Scientist: The target is an ABM domain-containing protein: MSALSGRRIAGDHFVIYVRFTLNPGMREAYLALVKPVLEGIASDPLCKTTIVHTDDENPDDIVLYEIWEGTRERFMREETVKPYRADYARTLPSLLAKPAEAHWLRPTAEWYSAMLPTDGPA

The starting nanobody, numbered sequentially like the target, is: QVKLQESGGGLVQPGGSLRLSCASSVPISEFLIMGWYRQAPGKQRELVAGIDWVELKDYADSVKGRFTISRDDAKNTVFLQMNSLTTEDTAVYYCNAVNLDKSKGEEYWGQGTQVTVSS

Computed backbone of the complex, before any changes:
């Protein structure tokens, strides 16, 4: 047993990596646009984690890292069509300087610090 | 009214290639997902390939590495490039699209195009 504590991500989880390169100055517009989607998926038990990143070396880029339970086919057929995604899908292309870069990833291993969370209640 | 029209099917020898096209009567930017399904005689319709609005793509295991889905928004068209065809790929191929809908997605189907792989 590793000294690091961790949660195993089983083979029935998948990851979506997406990089958006926005037109100059569109970061705040993007964040406002994605907010309803983030709120919608927050109540979805199949979404395990979604992290929205900015890229310090590419200020017009946004990177999403999403961990989902289930299959790619189910995501494509069912999650993609959720009503809370409709405005996002319609509007986002107008904010992009180039096509999105999207990839399916498969978690194979993860490690966690053994010291998480050691501070106690804030 | 949304209409999807497939083309590019035909007869081809094993090992050959075909490129299917699915032309849409509306901008394909209005769809959350588009894809290709196929149905062989006596079998249920199965997903072959899908592509969403951010070009995330998925493929049936039986076609991975041989088939490529792509989209061209300027032409309102989704393509399926089919390489290294075998007799197991013989089927009617259908285009499918799911529209943007604030309540739920509406689903559209083409009429299908026949692909026959035989020597």
């Amino acid at each position: 047993m590793s000294a690091l504590s961790g949660r195993r991500i089983a083979g029935d989880h998948f990851v979506i990596y997406v990089r958006f390169t926005l037109n100059p100055g569109m970061r705040e517009a993007y964040l406002a646009l994605v907010k309803p989607v983030l709120e919608g998926i927050a109540s979805d038990p199949l979404c395990k984690t979604t992290i929205v990143h900015t890229d310090d070396e590419n200020p017009d880029d946004i990177v999403l890292y999403e961990i989902w339970e289930g299959t790619r086919e189910r995501f494509m057929r069912e999650e993609t069509v959720k009503p809370y995604r409709a405005d996002y899908a319609r509007t986002l292309p107008s904010l992009l300087a180039k096509p999105a870069e999207a990839h399916w990833l498969r978690p194979t291993a993860e490690w966690y610090s053994a010291m998480l969370p050691t501070d106690g209640p804030a | 009214q949304v209409k999807l029209q497939e083309s590019g099917g035909g007869l081809v020898q094993p090992g050959g290639s075909l490129r299917l096209s699915c032309a849409s009567s509306v901008p394909i930017s209005e769809f959350l997902i588009m894809g290709w399904y196929r149905q062989a005689p006596g079998k249920q319709r199965e997903l072959v390939a899908g592509i969403d609005w951010v070009e995330l793509k998925d493929y049936a295991d039986s076609v991975k590495g041989r088939f490529t889905i792509s989209r061209d928004d300027a032409k309102n068209t989704v393509f399926l490039q089919m390489n290294s065809l075998t007799t197991e790929d013989t089927a009617v191929y259908y285009c499918n699209a799911v529209n943007l809908d604030k309540s739920k997605g509406e689903e559209y189907w083409g009429q299908g195009t026949q692909v026959t792989v035989s020597s």

All structures and changes in binding discussed here are computed predictions, not measurements.

What happens with phenylalanine in place of the binder's Asp101, in CDR3?

Colleague: Predicted binding stays about the same. Aspartate only grazes the target's Ala86, and phenylalanine only grazes its Arg90, so the ring apparently finds little to bury itself against. The binder's Lys102 no longer sits near the similarly charged Arg90, without evident benefit. The starting design remains the incumbent, our best so far.

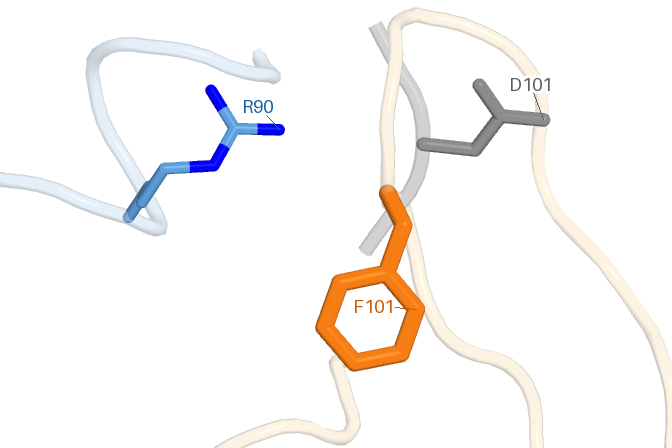
Phenylalanine (orange) in place of the binder's Asp101 (gray), near target Arg90 (blue), with the old binder laid onto the new pose. The close-ups each come from a single predicted structure, whose polar contacts are dashed; some don't hold up in repeat predictions, and the text doesn't count them.

Scientist: And glycine in place of Asp58, in the binder's CDR2?

Colleague: That is expected to hurt. Asp58 rests against the target's Arg72 and forms a salt bridge with it, whereas the mutant cannot be placed reliably. Glycine removes the charge and makes the backbone more flexible, and either could contribute.

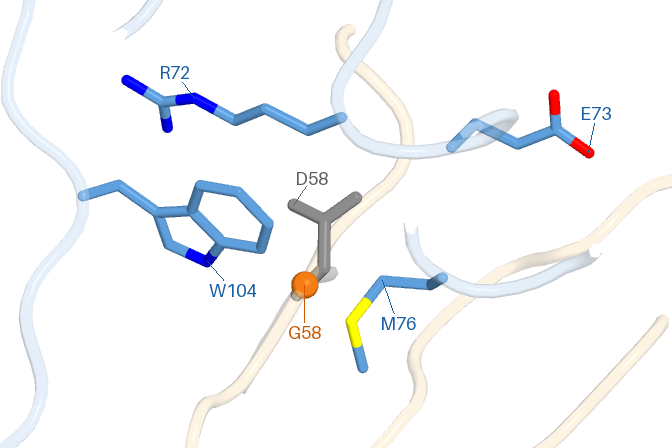
Glycine in place of binder Asp58, with target Arg72, Glu73, Met76 and Trp104.

Scientist: In its CDR1, what about arginine in place of Leu32?

Colleague: This mutant is expected to be a weaker binder. Leucine makes a hydrophobic contact with the target's Val81. The arginine mutant's pose is uncertain, but a long, charged side chain probably suits that nonpolar contact poorly.

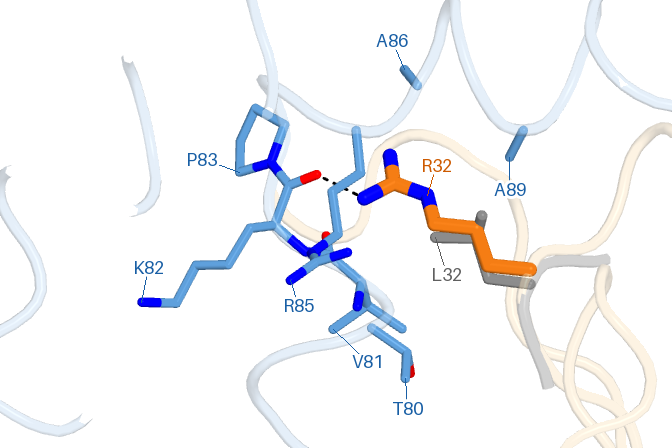
Arginine in place of binder Leu32, with target residues including Thr80, Val81, Arg85 and Ala89.

Scientist: How does histidine in place of the binder's Val54 fare?

Colleague: It is expected to hurt. This CDR2 valine nestles against the target's Phe20, Ala100 and Ala102. No dependable arrangement emerges with histidine, which may be too large and polar for that patch.

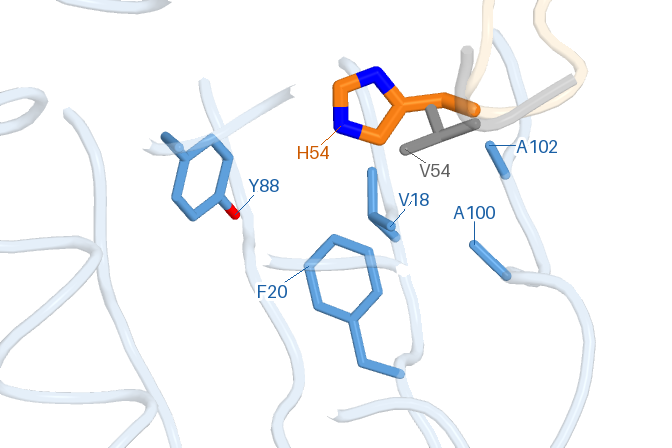
Histidine in place of binder Val54, with target Val18, Phe20, Tyr88, Ala100 and Ala102.

Scientist: What about tyrosine in place of Asp52, in the same loop?

Colleague: A weaker binder is expected. Asp52 lies against the target's Met76. An aromatic ring can pair well with methionine, but there may be too little room here. That is only an inference, since the mutant's placement is unclear.

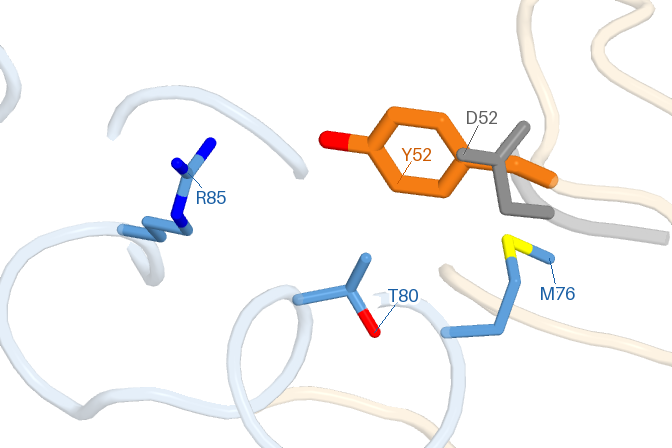
Tyrosine in place of binder Asp52, with target Met76, Thr80 and Arg85.

Scientist: Suppose CDR3 takes lysine in place of Asp101 and arginine in place of Lys102.

Colleague: The pair is expected to make little difference. Asp101 skims the target's Ala86 and Lys102 lies near its Arg90, while neither replacement keeps a steady contact. The binder's Leu100 shifts from Arg90 to Ala86, trading partners. The incumbent is still the starting design.

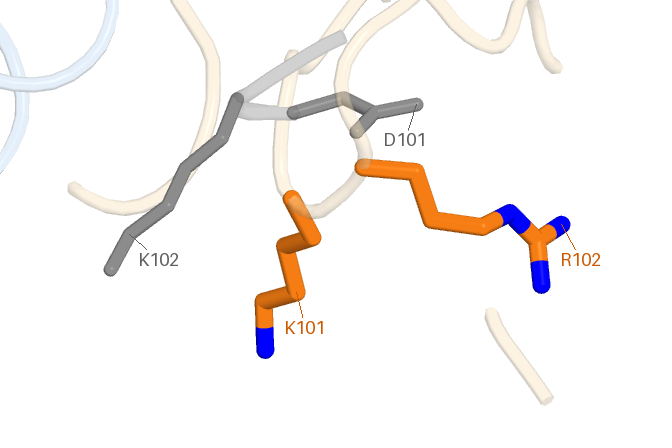
Lysine in place of binder Asp101 and arginine in place of Lys102, with the old binder laid onto the new pose.

Scientist: What does tyrosine in place of the binder's Leu56 do?

Colleague: It is expected to hurt badly. This CDR2 leucine fits against Ile16, Ala102, His103 and Trp104 on the target's strands, and the mutant has no trustworthy pose. A longer, rigid ring tipped with a hydroxyl probably cannot occupy the space that suits a branched aliphatic chain.

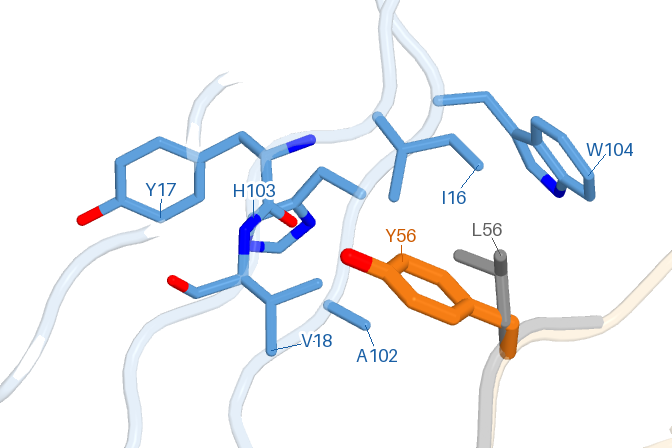
Tyrosine in place of binder Leu56, laid onto the earlier pose, with target residues including Ile16, Ala102, His103 and Trp104.

Scientist: And glutamine in place of Gly105, in CDR3?

Colleague: This mutant is expected to be a stronger binder, and it becomes the incumbent. Glutamine, like glycine, merely brushes the target's Val81, so the contact changes lie elsewhere. The binder's Leu100 leaves the target's Arg90 for Val81 and Ala86, binder Ser103 meets target Pro83, and binder Lys102 is no longer near Arg90's positive charge. Replacing a flexible glycine may favor a loop shape that fits this surface better.

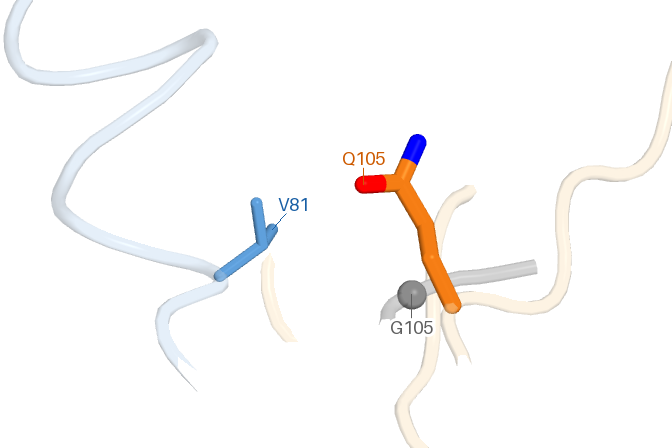
Glutamine in place of binder Gly105, with target Val81.

Scientist: On that binder, what about glutamine in place of Asp58 with arginine in place of Val98?

Colleague: Together they are expected to hurt. In the incumbent, Asp58 only lightly touches the target's Arg72, Glu73 and Met76, while Val98 of CDR3 sits against its Val81. Gln58 settles onto Met76, and Arg98 exchanges the valine's hydrophobic contact for a hydrogen bond to the backbone of target Arg77. Binder Ser103 also loses target Pro83. Lost packing or altered charge could be responsible, and neither mutation can be singled out.

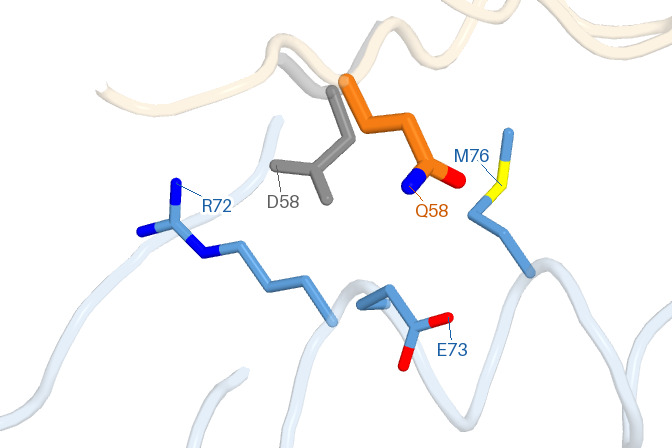
Glutamine in place of binder Asp58, with target Arg72, Glu73 and Met76.

Scientist: What if the binder has glutamate in place of Asp58 and asparagine in place of Leu100?

Colleague: Expected binding is about level, so the incumbent stays. The longer Glu58 reaches the target's Glu73 and Met76. Leu100 lies against target Val81, Pro83 and Ala86, whereas Asn100 keeps Ala86, hydrogen-bonds to that residue's backbone, and uses its own backbone to bond with target Arg90. Elsewhere, binder Lys102 gains a salt bridge to target Asp87, and binder Ile33 and Gln105 settle against target Thr80 and Val81 respectively, while Ser103 loses its contact. New polar bonds may only repay the cost of shedding water and giving up nonpolar packing.

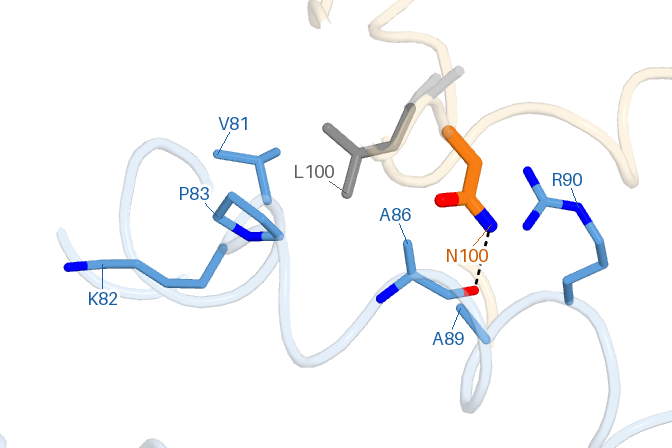
Asparagine in place of binder Leu100, with target residues including Val81, Pro83, Ala86 and Arg90.

Scientist: How about asparagine in place of the binder's Asp101?

Colleague: That is expected neither to help nor to hurt. Neither side chain holds a lasting contact with the target, so the charge here seems to matter little.

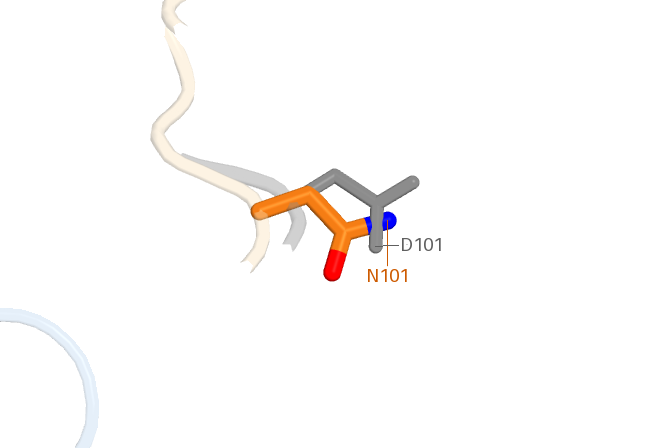
Asparagine in place of binder Asp101, with no target residue close enough to show.

Scientist: And leucine in place of Ile33, in CDR1?

Colleague: The mutant is predicted to bind about as well as the incumbent, which is kept. Both isomers lean on the target's Met76, suggesting that either branching pattern serves. The binder's Leu100 loses its contact with target Val81 at no apparent cost.

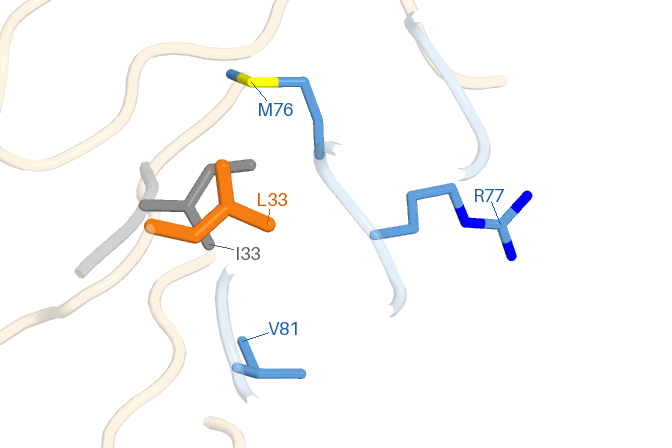
Leucine in place of binder Ile33, with target Met76, Arg77 and Val81.

Scientist: What about alanine in place of that Ile33, with serine in place of Asn99 in CDR3?

Colleague: A much weaker binder is expected, with no reliable placement on the target. Alanine may be too short to cover target Met76 as isoleucine and leucine do. Asn99 has no persistent target contact, but it could support the shape of CDR3, so the loss cannot be assigned to alanine alone.

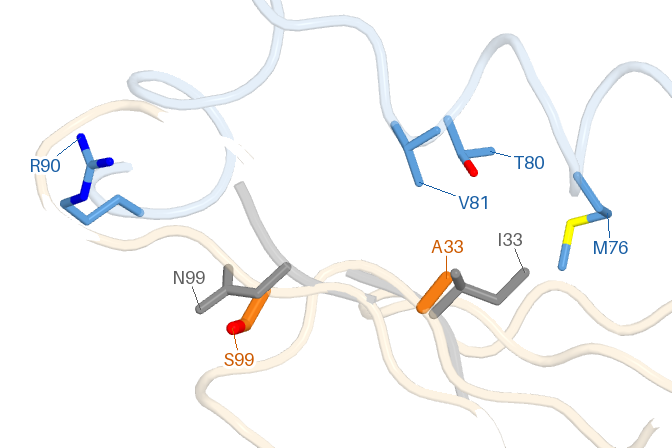
Alanine in place of binder Ile33 and serine in place of Asn99, with target Met76, Thr80, Val81 and Arg90.

Scientist: What comes of tyrosine in place of Trp53, in CDR2?

Colleague: It is expected to help, and this mutant takes over as the incumbent. Tryptophan lies against the target's helical residues Tyr88, Ala89 and Leu92. Tyrosine keeps Tyr88 and Ala89, adds target Thr80, and hydrogen-bonds to target Arg85. A smaller ring with a hydroxyl plausibly suits this partly polar surface. Its neighbors adjust too: binder Ser29 meets target Pro93, binder Leu32 reaches Arg85, and binder Asp52 moves from target Met76 to Thr80, although binder Val54 loses target Ala100 and Ala102.

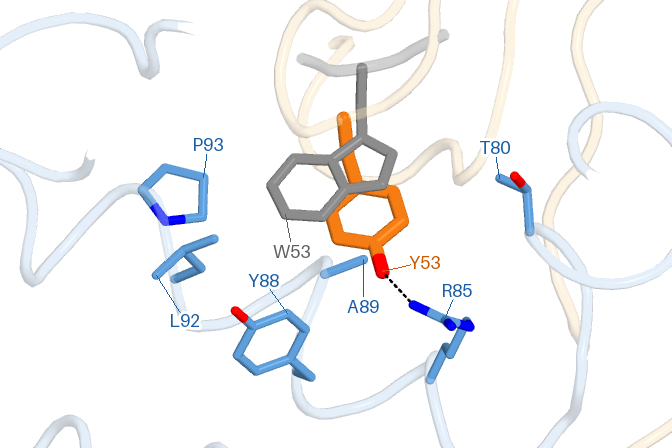
Tyrosine in place of binder Trp53, with target Thr80, Arg85, Tyr88, Ala89, Leu92 and Pro93.

Scientist: Suppose that binder gets asparagine in place of Asp52 and lysine in place of Asp101.

Colleague: The result is expected to be a stronger binder, and both mutations join the incumbent. Asp52 rests on the target's Thr80, while Asn52 also hydrogen-bonds to it and contacts target Met76. Binder Leu32 gains target Ala89, and binder Ile33 gains target Arg77. Position 101 has no stable contact before or after. A compact, neutral amide may be easier to bury than a carboxylate, but no mutant isolates Asn52, so the lysine could contribute.

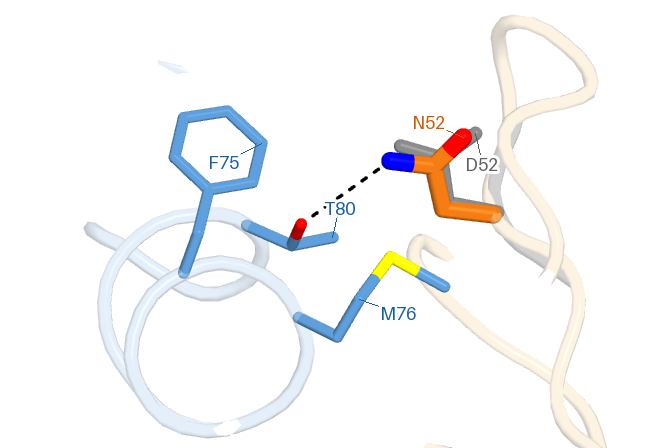
Asparagine in place of binder Asp52, with target Phe75, Met76 and Thr80.

Scientist: What about asparagine in place of Glu55, in CDR2?

Colleague: No real change is expected, and the incumbent holds. Glutamate lies along the target's Pro99, while asparagine instead hydrogen-bonds to the backbone of target Ala100. Binder Tyr53 also gains packing against target Arg85. The exchange seems roughly even.

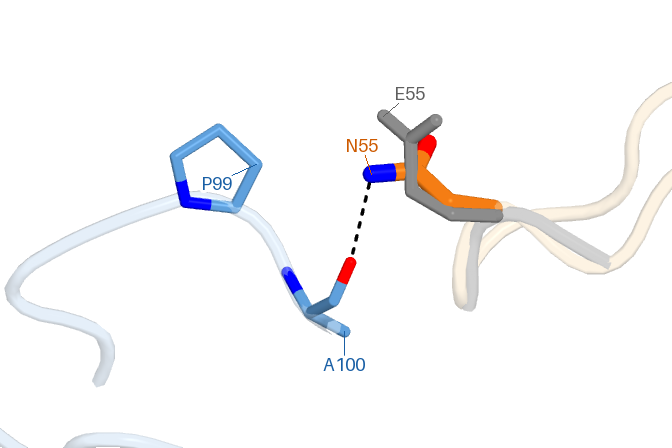
Asparagine in place of binder Glu55, with target Pro99 and Ala100.

Scientist: And proline in place of the binder's Leu56?

Colleague: This is expected to be a far weaker binder. In the incumbent, leucine contacts the target's Ile16, Phe75, Met76, Ala102, His103 and Trp104. The mutant's pose is unresolved, but proline probably fills less of that space. Its constrained backbone might also disturb the neighboring hydrogen bond between binder Lys57 and target Trp104.

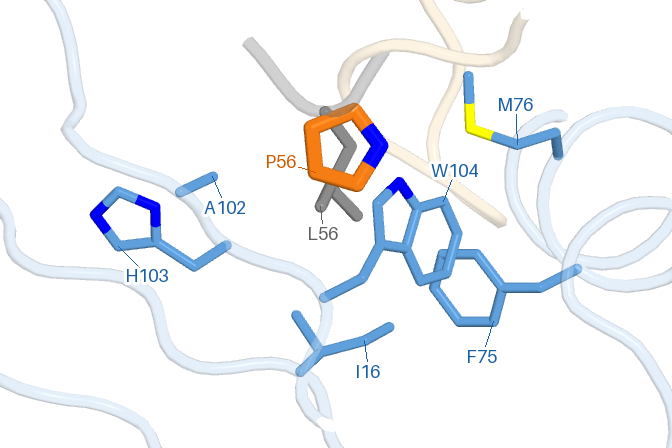
Proline in place of binder Leu56, laid onto the earlier pose, with target Ile16, Phe75, Met76, Ala102, His103 and Trp104.

Scientist: How does the binder fare with asparagine in place of both Glu30 and Glu55?

Colleague: Predicted binding is essentially unchanged, so neither mutation is kept. Position 30, in CDR1, makes no consistent target contact with either side chain. Asn55 again trades the target's Pro99 for a hydrogen bond to the backbone of its Ala100. Neither negative charge appears necessary.

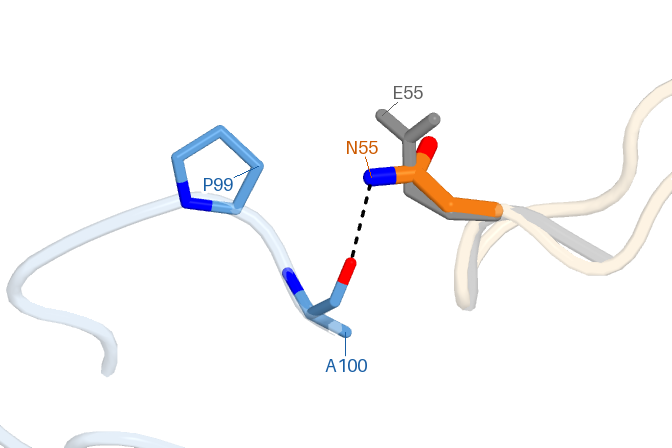
Asparagine in place of binder Glu55 in the double mutant, with target Pro99 and Ala100.

Scientist: Which design is best overall?

Colleague: It is the incumbent carrying Asn52, Tyr53, Lys101 and Gln105. It is expected to be a much stronger binder than the starting nanobody, and its interface is predicted with confidence. Its sequence is: QVKLQESGGGLVQPGGSLRLSCASSVPISEFLIMGWYRQAPGKQRELVAGINYVELKDYADSVKGRFTISRDDAKNTVFLQMNSLTTEDTAVYYCNAVNLKKSKQEEYWGQGTQVTVSS

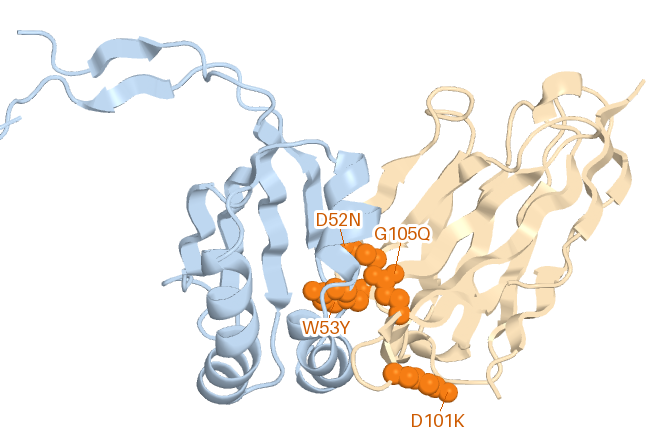
The whole final complex, with the target pale blue, the binder pale orange, and side chains that differ from the start as orange spheres.

Scientist: So what does this target want from a binder?

Colleague: The predictions favor closely fitting hydrophobic side chains, centered on CDR2. Binder Leu56 spans the target's strands and its helical Phe75 and Met76, while binder Val54 meets target Phe20. Binder Leu32 and Val98 cover target Val81, and isoleucine or leucine at binder position 33 covers Met76.

Around these, they favor well-placed polar groups: binder Tyr53 bonding to target Arg85, the backbone of binder Lys57 bonding to target Trp104, and binder Asn52 bonding to target Thr80, though its gain is seen only alongside Lys101. An acidic residue seems suitable at binder position 58, where aspartate ends up in a salt bridge with target Arg77. Glutamine is preferred to glycine at binder position 105, perhaps for the shape it gives CDR3. Binder positions 30, 55 and 101 tolerate the replacements tried.

In the binder, the predictions disfavor tyrosine or proline at 56, and alanine at 33 combined with serine at 99, most of all. They also argue against arginine at 32, tyrosine at 52, histidine at 54, glycine at 58, and glutamine at 58 combined with arginine at 98.